The target is a putative oligomerization/nucleic acid binding protein from Amnibacterium.

Target sequence: MVSVQRHLAVLRSALQPGETERLWIRAERSERSHAGALLLTDRRLLFSGLGFVSQSQEAWPLTIVSGVRVTPAGLELQVLGAPEAFIGKPKDLERFAALLPTTAATDASVADELERLVRLRDSGALSPAEFEGAKRRLLE

Starting minibinder sequence: SSAELRRRLANLYLAKARWLKRQLRYTRADIRAMEAAGGDVDEEDYQDAKAKAKRTVANIKDAEYLREIVLSP

The two are predicted to dock like this:
């Protein structure tokens, strides 16, 4: 049986020089039911967990994490628009979520709009000239 | 500034592409393990993993393309 302490050892060994651990909790990644540890540092959100046939180890720069909220179903967030969800003790999730930044949401919002513009061009709803104009306005 | 915004977005898509490549390695490992396990594996889980790998490849290409779009004048 893999203990949470083994997961923490893996995550701590992956810390970069000068990177400081802020908080960790026991958590299960919902999508694959990978049970393990979630570790927040001054720069990244890290996860190590194990499931039936696989494992996952994640190291997400905080600049790409957005949409953080705690619901009855767990801790929900987005990594560059891709949803992630973690299950754990409610108080642990609340304490963890309170330390996650909210500033990356602005860049993620611009990225979402750019991706929408690309889809509109690809579908034919925007001409190439219209796309370039909209892209320019968005990125100025 | 526009240059700073473009740089941050380019770095964001680079990070996304790197993260997706790691997810692809994990998903492919899951597929190989399911294939090795044979009849002990839920067929729906197997097909979901195969579909996820295909979507992940497409998403990597999209992230790399979006990075080039952001860096283009």
């Amino acid at each position: 049986m893999v203990s949470v302490q083994r997961h923490l050892a893996v995550l701590r060994s992956a810390l970069q020089p000068g990177e400081t651990e802020r908080l960790w909790i026991r958590a299960e990644r919902s999508e694959r039911s990978h049970a393990g540890a979630l570790l927040l540092t001054d720069r990244r959100l890290l996860f190590s967990g194990l499931g039936f046939v696989s494992q996952s180890q994640e190291a997400w720069p905080l600049t790409i994490v957005s949409g953080v909220r705690v619901t009855p179903a767990g801790l929900e967030l987005q990594v560059l628009g891709a949803p992630e969800a973690f299950i754990g003790k409610p108080k642990d999730l609340e304490r963890f979520a309170a330390l996650l930044p909210t500033t990356a949401a602005t860049d993620a919002s611009v990225a979402d709009e750019l991706e929408r513009l690309v889809r509109l061009r690809d579908s034919g709803a925007l001409s190439p000239a219209e796309f370039e104009g909209a892209k320019r306005r968005l990125l100025e | 500034s526009s240059a700073e915004l473009r740089r941050r977005l380019a770095n964001l898509y680079l990070a996304k592409a790197r993260w997706l490549k790691r997810q692809l390695r994990y998903t492919r490992a899951d597929i190989r393990a399911m294939e090795a396990a044979g009849g002990d594996v839920d067929e729906e889980d197997y097909q979901d993993a195969k579909a996820k790998a295909k979507r992940t490849v497409a998403n990597i290409k999209d992230a790399e393309y979006l990075r080039e779009i952001v860096l283009s004048p």

All structures and outcomes here are computed predictions, untested by experiment.

Round 1 makes the mutation L9M in the binder's first helix. Here L9M keeps predicted binding steady. Leucine packs against target D107, while the longer, flexible methionine also reaches target V110 and A111. The wider contact brings no clear benefit, so the starting design remains the baseline, the best design so far.

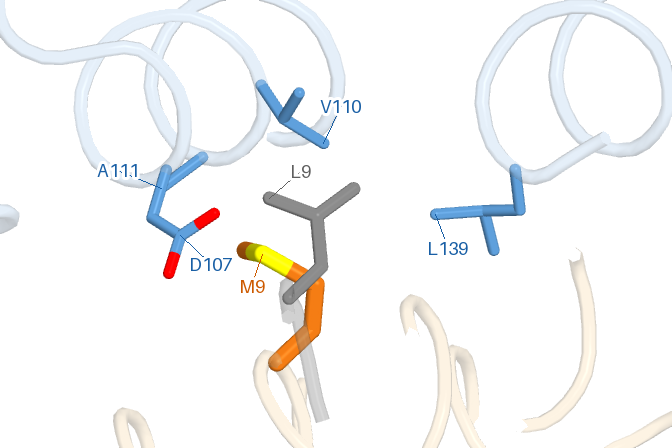
Binder mutation L9M beside target D107, V110, A111 and L139, with the old side chain gray, the new one orange and target residues blue. In every panel, a dashed line is a polar contact in that particular model; a bond that most other predictions lack is treated as absent in the text.

Round 2 pairs M34F in the first helix with S72D in the binder's tail. Computed scoring places the pair level with the baseline. Binder M34 only grazes target R32 and V53, and phenylalanine finds no lasting partner. Aspartate keeps the backbone hydrogen bond from binder position 72 to target K135, although its negative charge sits near target E132. Neither mutation is kept.

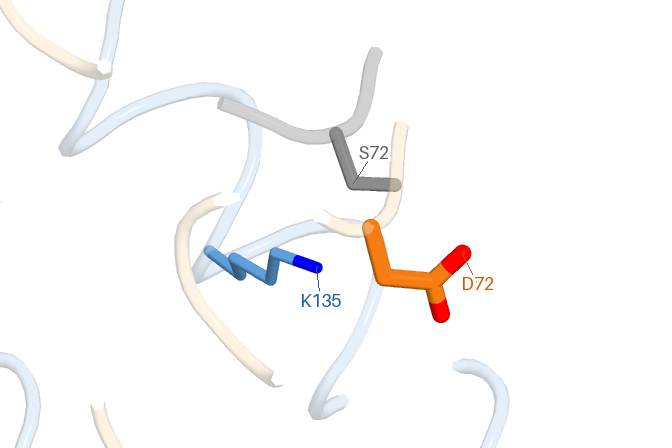
Binder mutation S72D beside target K135.

Round 3 tries R8Y in the first helix. The prediction for R8Y is reduced affinity. Binder R8 lies against target D107 and forms a salt bridge with it. A neutral tyrosine cannot replace that charge pair, which may explain the loss, but its own placement is uncertain. Arginine stays.

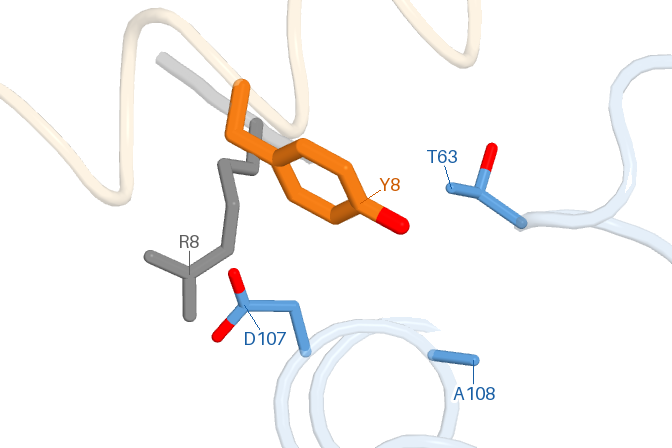
Binder mutation R8Y with target T63, D107 and A108.

Round 4 makes L12Y, one turn along the same helix. The L12Y variant is expected to keep its affinity. Leucine rests on target L80, and the larger tyrosine adds target A108 and A111. Again, touching more surface earns nothing, and the baseline is unchanged.

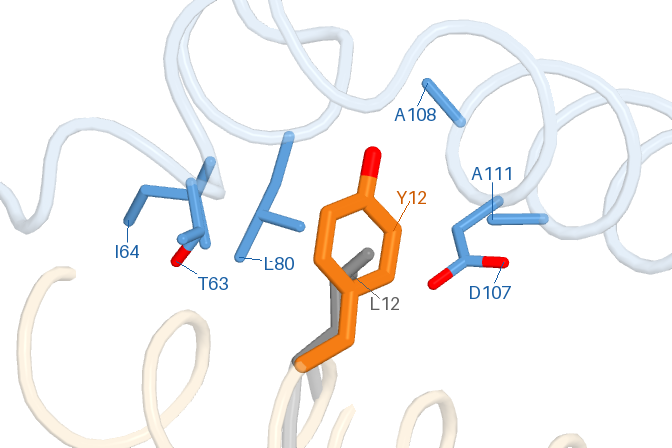
Binder mutation L12Y among target I64, L80, D107, A108 and A111.

Round 5 moves to the binder's second helix with N59Q. Our model estimates that N59Q leaves binding about the same. Glutamine carries the same amide on a longer chain, and neither side chain holds a contact with the target. The mutation is set aside.

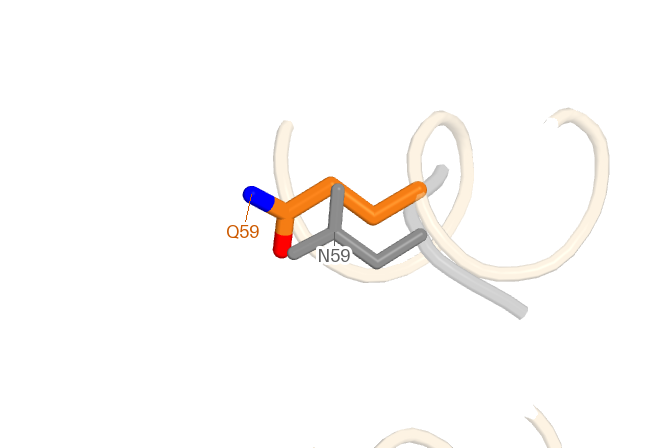
Binder mutation N59Q, with no target residue near enough to draw.

Round 6 makes Q23R in the first helix. Predicted binding under Q23R is greatly improved. Glutamine offers a hydrogen bond to target E58, whereas arginine forms salt bridges with both E58 and E84. Its long, positively charged side chain seems to suit this acidic pair well enough to outweigh the like charge of nearby target R29. Elsewhere, binder L12 gains packing with target I64, binder Y13 with target L80, and binder Y26 adds a backbone hydrogen bond to target S54. Q23R enters the baseline.

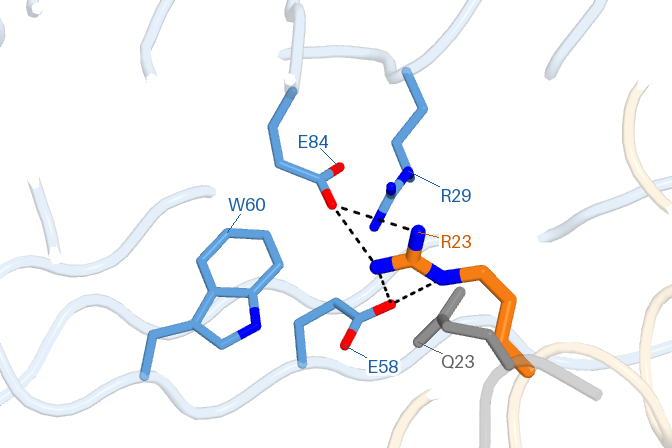
Binder mutation Q23R with target R29, E58, W60 and E84.

Round 7 combines L9M and L12Y on this new baseline. Here the pair lowers predicted binding. Methionine again extends from target D107 to V110 and A111. Tyrosine keeps target L80 but trades I64 for D107, A108 and A111. Meanwhile binder Y13 shifts off target L80, and binder S2 and Y26 lose their hydrogen bonds to target L139 and S54. The new side chains may crowd one patch, though this round cannot divide the blame. Both are dropped.

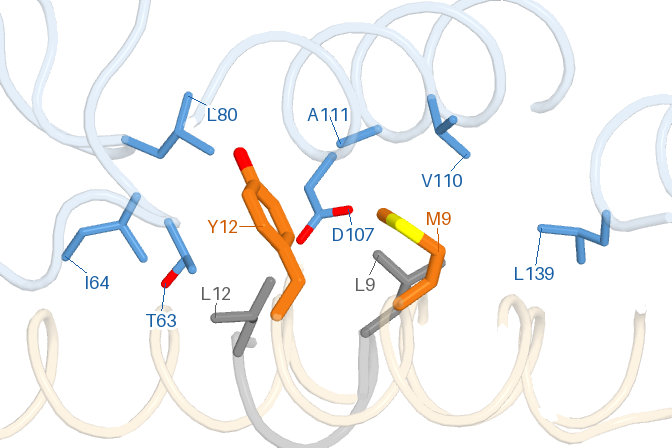
Binder mutations L12Y and L9M with target I64, L80, D107, V110 and A111.

Round 8 changes the binder's C-terminal residue with P73M. Computed scoring places P73M below the baseline. Proline only brushes target E132 and K135, while methionine lies against target K135, R136 and L139. However, binder S72 loses its backbone hydrogen bond to target K135, and binder I69 leaves target F131. The new packing plausibly comes at the cost of unsettling its neighbors, and proline stays.

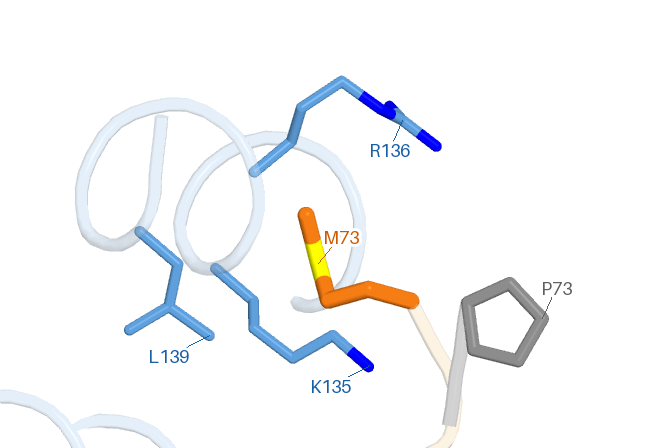
Binder mutation P73M beside target K135, R136 and L139.

Round 9 returns to L12Y alone, now with Q23R present. The prediction this time is reduced affinity. Tyrosine touches target L80, A108 and A111 as in round 4, but the leucine it replaces now also reaches target I64, and that contact is lost. So are the packing of binder W19 on target W60 and the salt bridge from binder R23 to target E58. A ring tolerated in the starting design apparently disturbs the fit that comes with Q23R. The baseline keeps leucine.

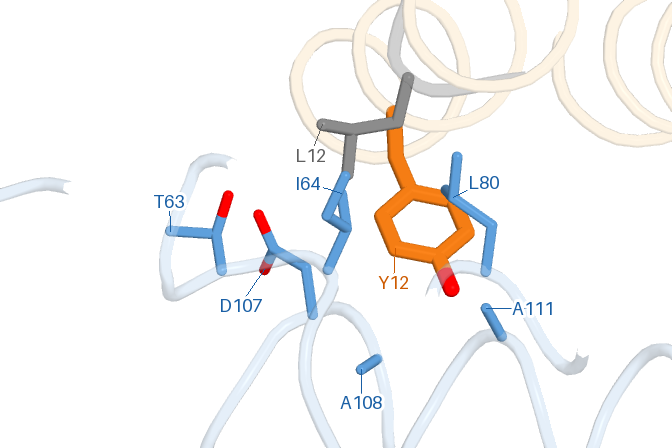
Binder mutation L12Y with target T63, I64, L80, A108 and A111.

Round 10 makes L5W and W19L, both in the first helix. This variant is predicted to lose a great deal of affinity. At binder position 5, tryptophan keeps target L139 and adds T106, D107 and V110, while nearby binder S2 loses its hold on target L139 and E140. At binder position 19, the broad indole spans target W60, I64 and V79, but leucine reaches only W60. Added bulk at one site or lost coverage at the other could be responsible, and neither mutation is kept.

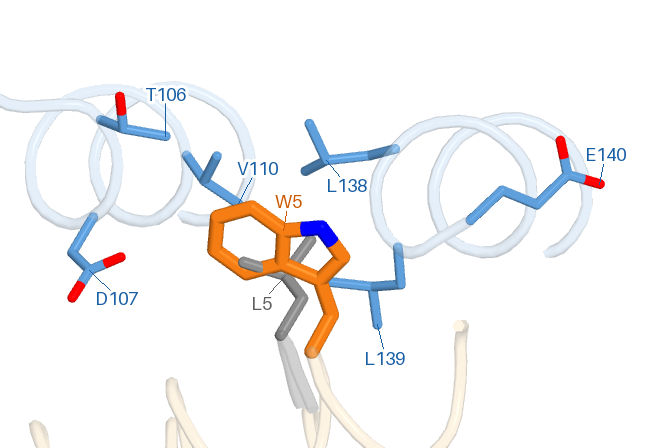
Binder mutation L5W with target T106, D107, V110, L139 and E140.

Round 11 tries D48Y in the second helix. Our model estimates that D48Y makes no real difference to binding. Aspartate has no stable target partner in this baseline, and tyrosine merely skims target S30, as befits a position at the rim of the interface. The baseline stands.

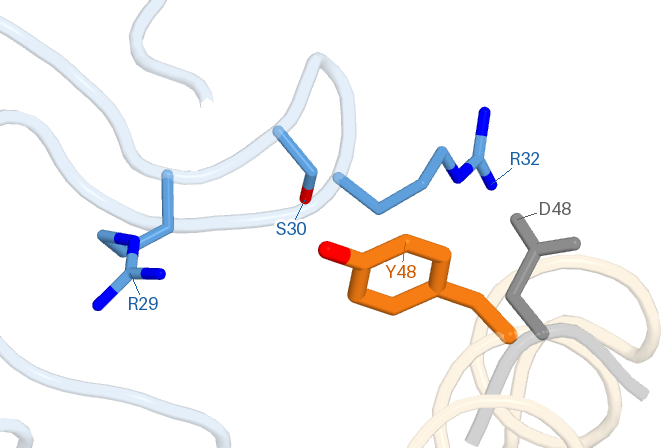
Binder mutation D48Y near target R29, S30 and R32.

Round 12 reverses a charge in the first helix with D30R. Predicted binding under D30R is severely impaired. Binder D30 packs against target F52 and hydrogen bonds to the backbone of target F52, V53 and S54, as well as to the S54 side chain. A compact carboxylate is well suited to gathering the hydrogen bond donors of a loop. Arginine, long and itself a donor, makes no lasting contact, so the mutation seems to remove an anchor. Aspartate stays.

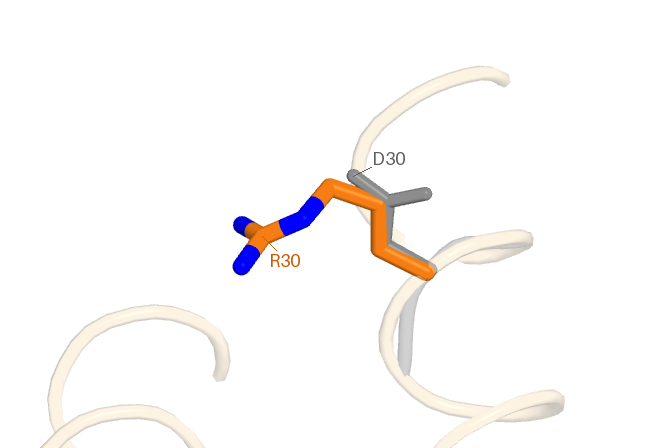
Binder mutation D30R, with the old binder laid onto the new pose and no target residue near enough to draw.

Round 13 combines L5K with D30R. Here the pair sharply lowers predicted binding. Lysine preserves the leucine's packing on target L139 and adds hydrogen bonds to the backbone of target L138 and E140. Arginine again gives up the bonds to the target loop from F52 to S54. Since D30R alone is enough for a large loss, we learn only that L5K does not rescue it. Both are discarded.

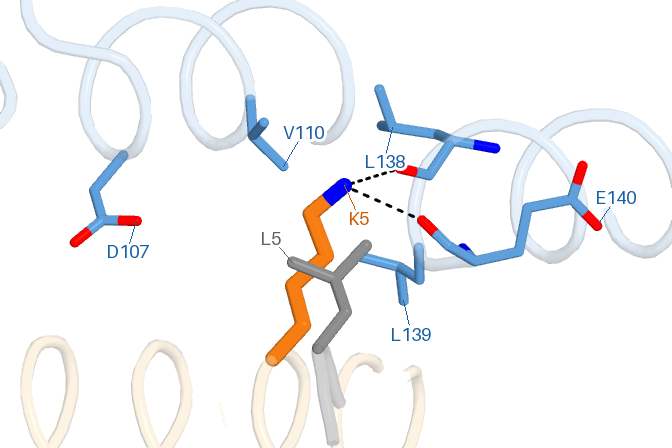
Binder mutation L5K with target D107, V110, L138, L139 and E140.

Round 14 makes A33K in the first helix and L66I in the second. Computed scoring places the pair far below the baseline. The small alanine fits against target F52 and V53, whereas lysine hardly reaches V53. Isoleucine, which branches closer to the backbone than leucine, keeps target E115 but exchanges L114 for V118. The salt bridge from binder R23 to target E58 also disappears. Either a charge beside the hydrophobic loop or altered packing on the target helix could do the damage. Neither mutation is carried forward.

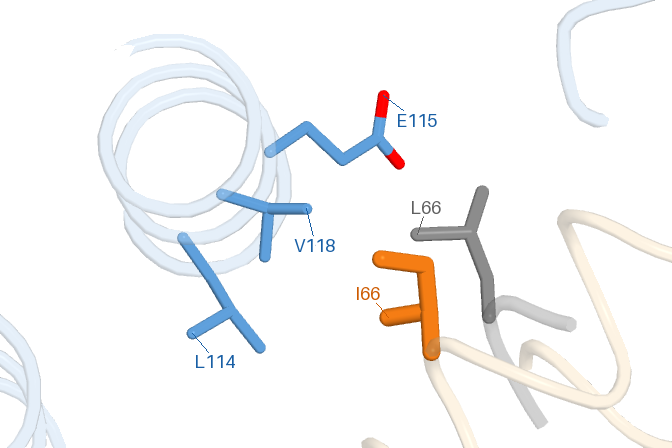
Binder mutation L66I beside target L114, E115 and V118.

Round 15 brings together L9M and N59Q. The prediction for the pair is enhanced affinity. Methionine adds target V110 and A111 to the leucine's contact with D107, while binder position 59 still has no steady partner. Binder R8 and L12 gain packing on target D107, and binder Y13 on target L114. Closer packing along this target helix is a reasonable explanation, but each mutation is neutral alone in the starting design and neither is tested alone with Q23R. The credit belongs to the pair, and both join the baseline.

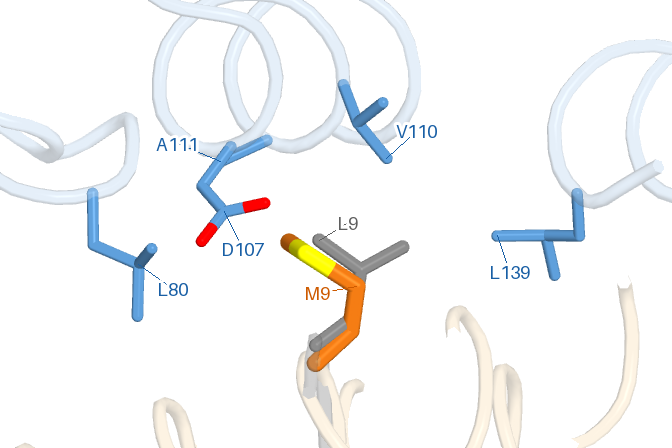
Binder mutation L9M with target L80, D107, V110, A111 and L139.

Round 16 makes R6M and W19F in the first helix. This variant is expected to lose much of its affinity. Methionine keeps the arginine's packing on target L139 and removes a like charge near target K135, although binder S2 loses its hydrogen bond to the backbone of target L139. Phenylalanine touches target E58 and W60, just as tryptophan does. These contacts do not explain so large a loss. Both replacements of binder W19 fare badly, hinting that the larger ring matters, but each comes with a second mutation. The baseline is unchanged.

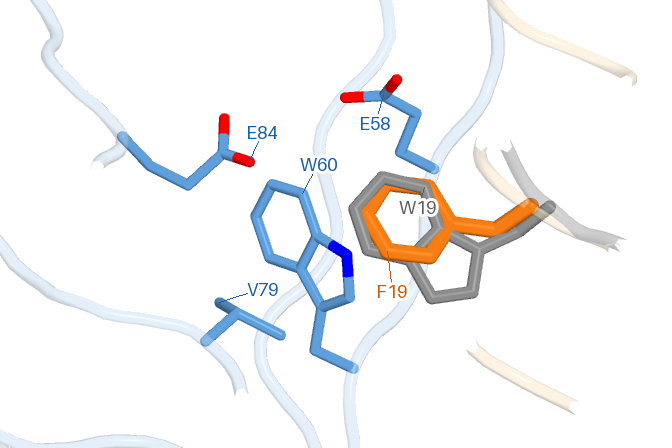
Binder mutation W19F with target E58, W60, V79 and E84.

Round 17 removes a hydroxyl from the first helix with Y13F. Our model estimates that Y13F greatly diminishes binding. Tyrosine sits against target L80 and L114, while phenylalanine cannot be placed reliably. In the starting design, binder Y13 hydrogen bonds to target E115 and the backbone of A111, so a polar role is plausible. Those bonds are not seen in the current baseline, however, leaving the cause uncertain. Tyrosine stays.

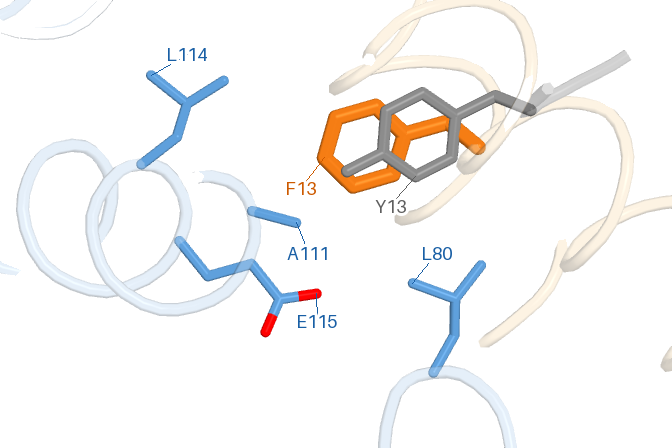
Binder mutation Y13F with target L80, A111, L114 and E115.

Round 18 pairs L12I with R22L, both in the first helix. Predicted binding under the pair is strongly impaired. Binder L12 touches target I64, L80 and D107, but isoleucine retains only D107. Binder R22 has a glancing contact with target Q57, and leucine there holds none. Binder Y13 also loses its packing on target L80, and binder K16 its hydrogen bond to that residue's backbone. A looser fit around target L80 is a likely contributor, though R22L may share the blame. Both are dropped.

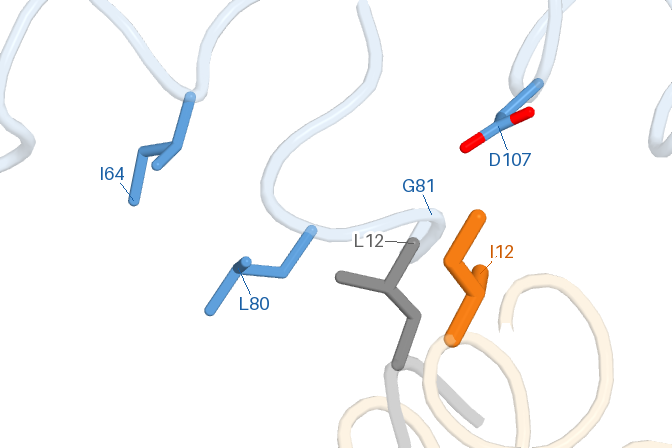
Binder mutation L12I with target I64, L80, G81 and D107.

The best design overall comes from round 15 and carries L9M, Q23R and N59Q. It is predicted to bind far better than the starting design, and its interface is modelled with confidence.

Final sequence: SSAELRRRMANLYLAKARWLKRRLRYTRADIRAMEAAGGDVDEEDYQDAKAKAKRTVAQIKDAEYLREIVLSP

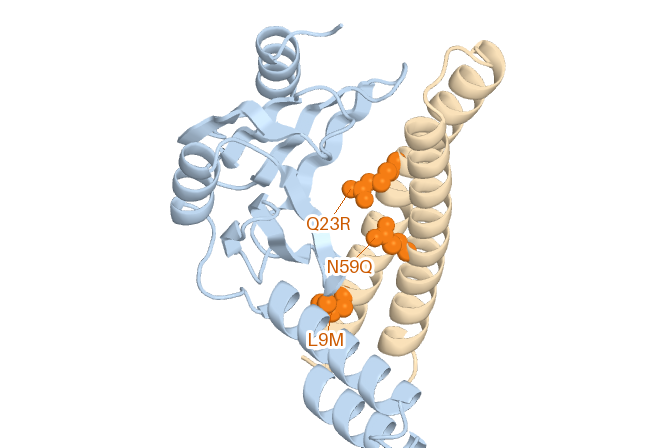
The whole final complex, with the target pale blue, the binder pale orange and the side chains changed by L9M, Q23R and N59Q as orange spheres.

The predictions favor a binder whose first helix carries most of the interface, with side chains matched closely to each patch of the target. Single mutations give the clearest lessons. Binder position 23 favors arginine, reaching target E58 and E84. Position 30 favors aspartate, accepting hydrogen bonds from the target loop at F52 to S54. Position 13 favors tyrosine, hydroxyl included, against target L80 and L114, and position 8 favors arginine beside target D107.

Paired mutations support further preferences more tentatively: binder M9 against target V110 and A111, accompanied by binder Q59; a broad tryptophan at binder position 19 against target W60; a small alanine at position 33 against target F52 and V53; and leucine at position 66 against target L114. In the final model, binder D42, E44, D45 and D48 also surround target R32 with negative charge, though the value of that cluster is untested.

The predictions argue against reversing the charge at binder position 30, swapping binder Y13 for phenylalanine, or replacing the terminal proline with methionine. Once binder R23 is present, they also favor keeping leucine at position 12, against target I64 and L80. Avoid larger side chains that touch more of the target only by displacing contacts already in place.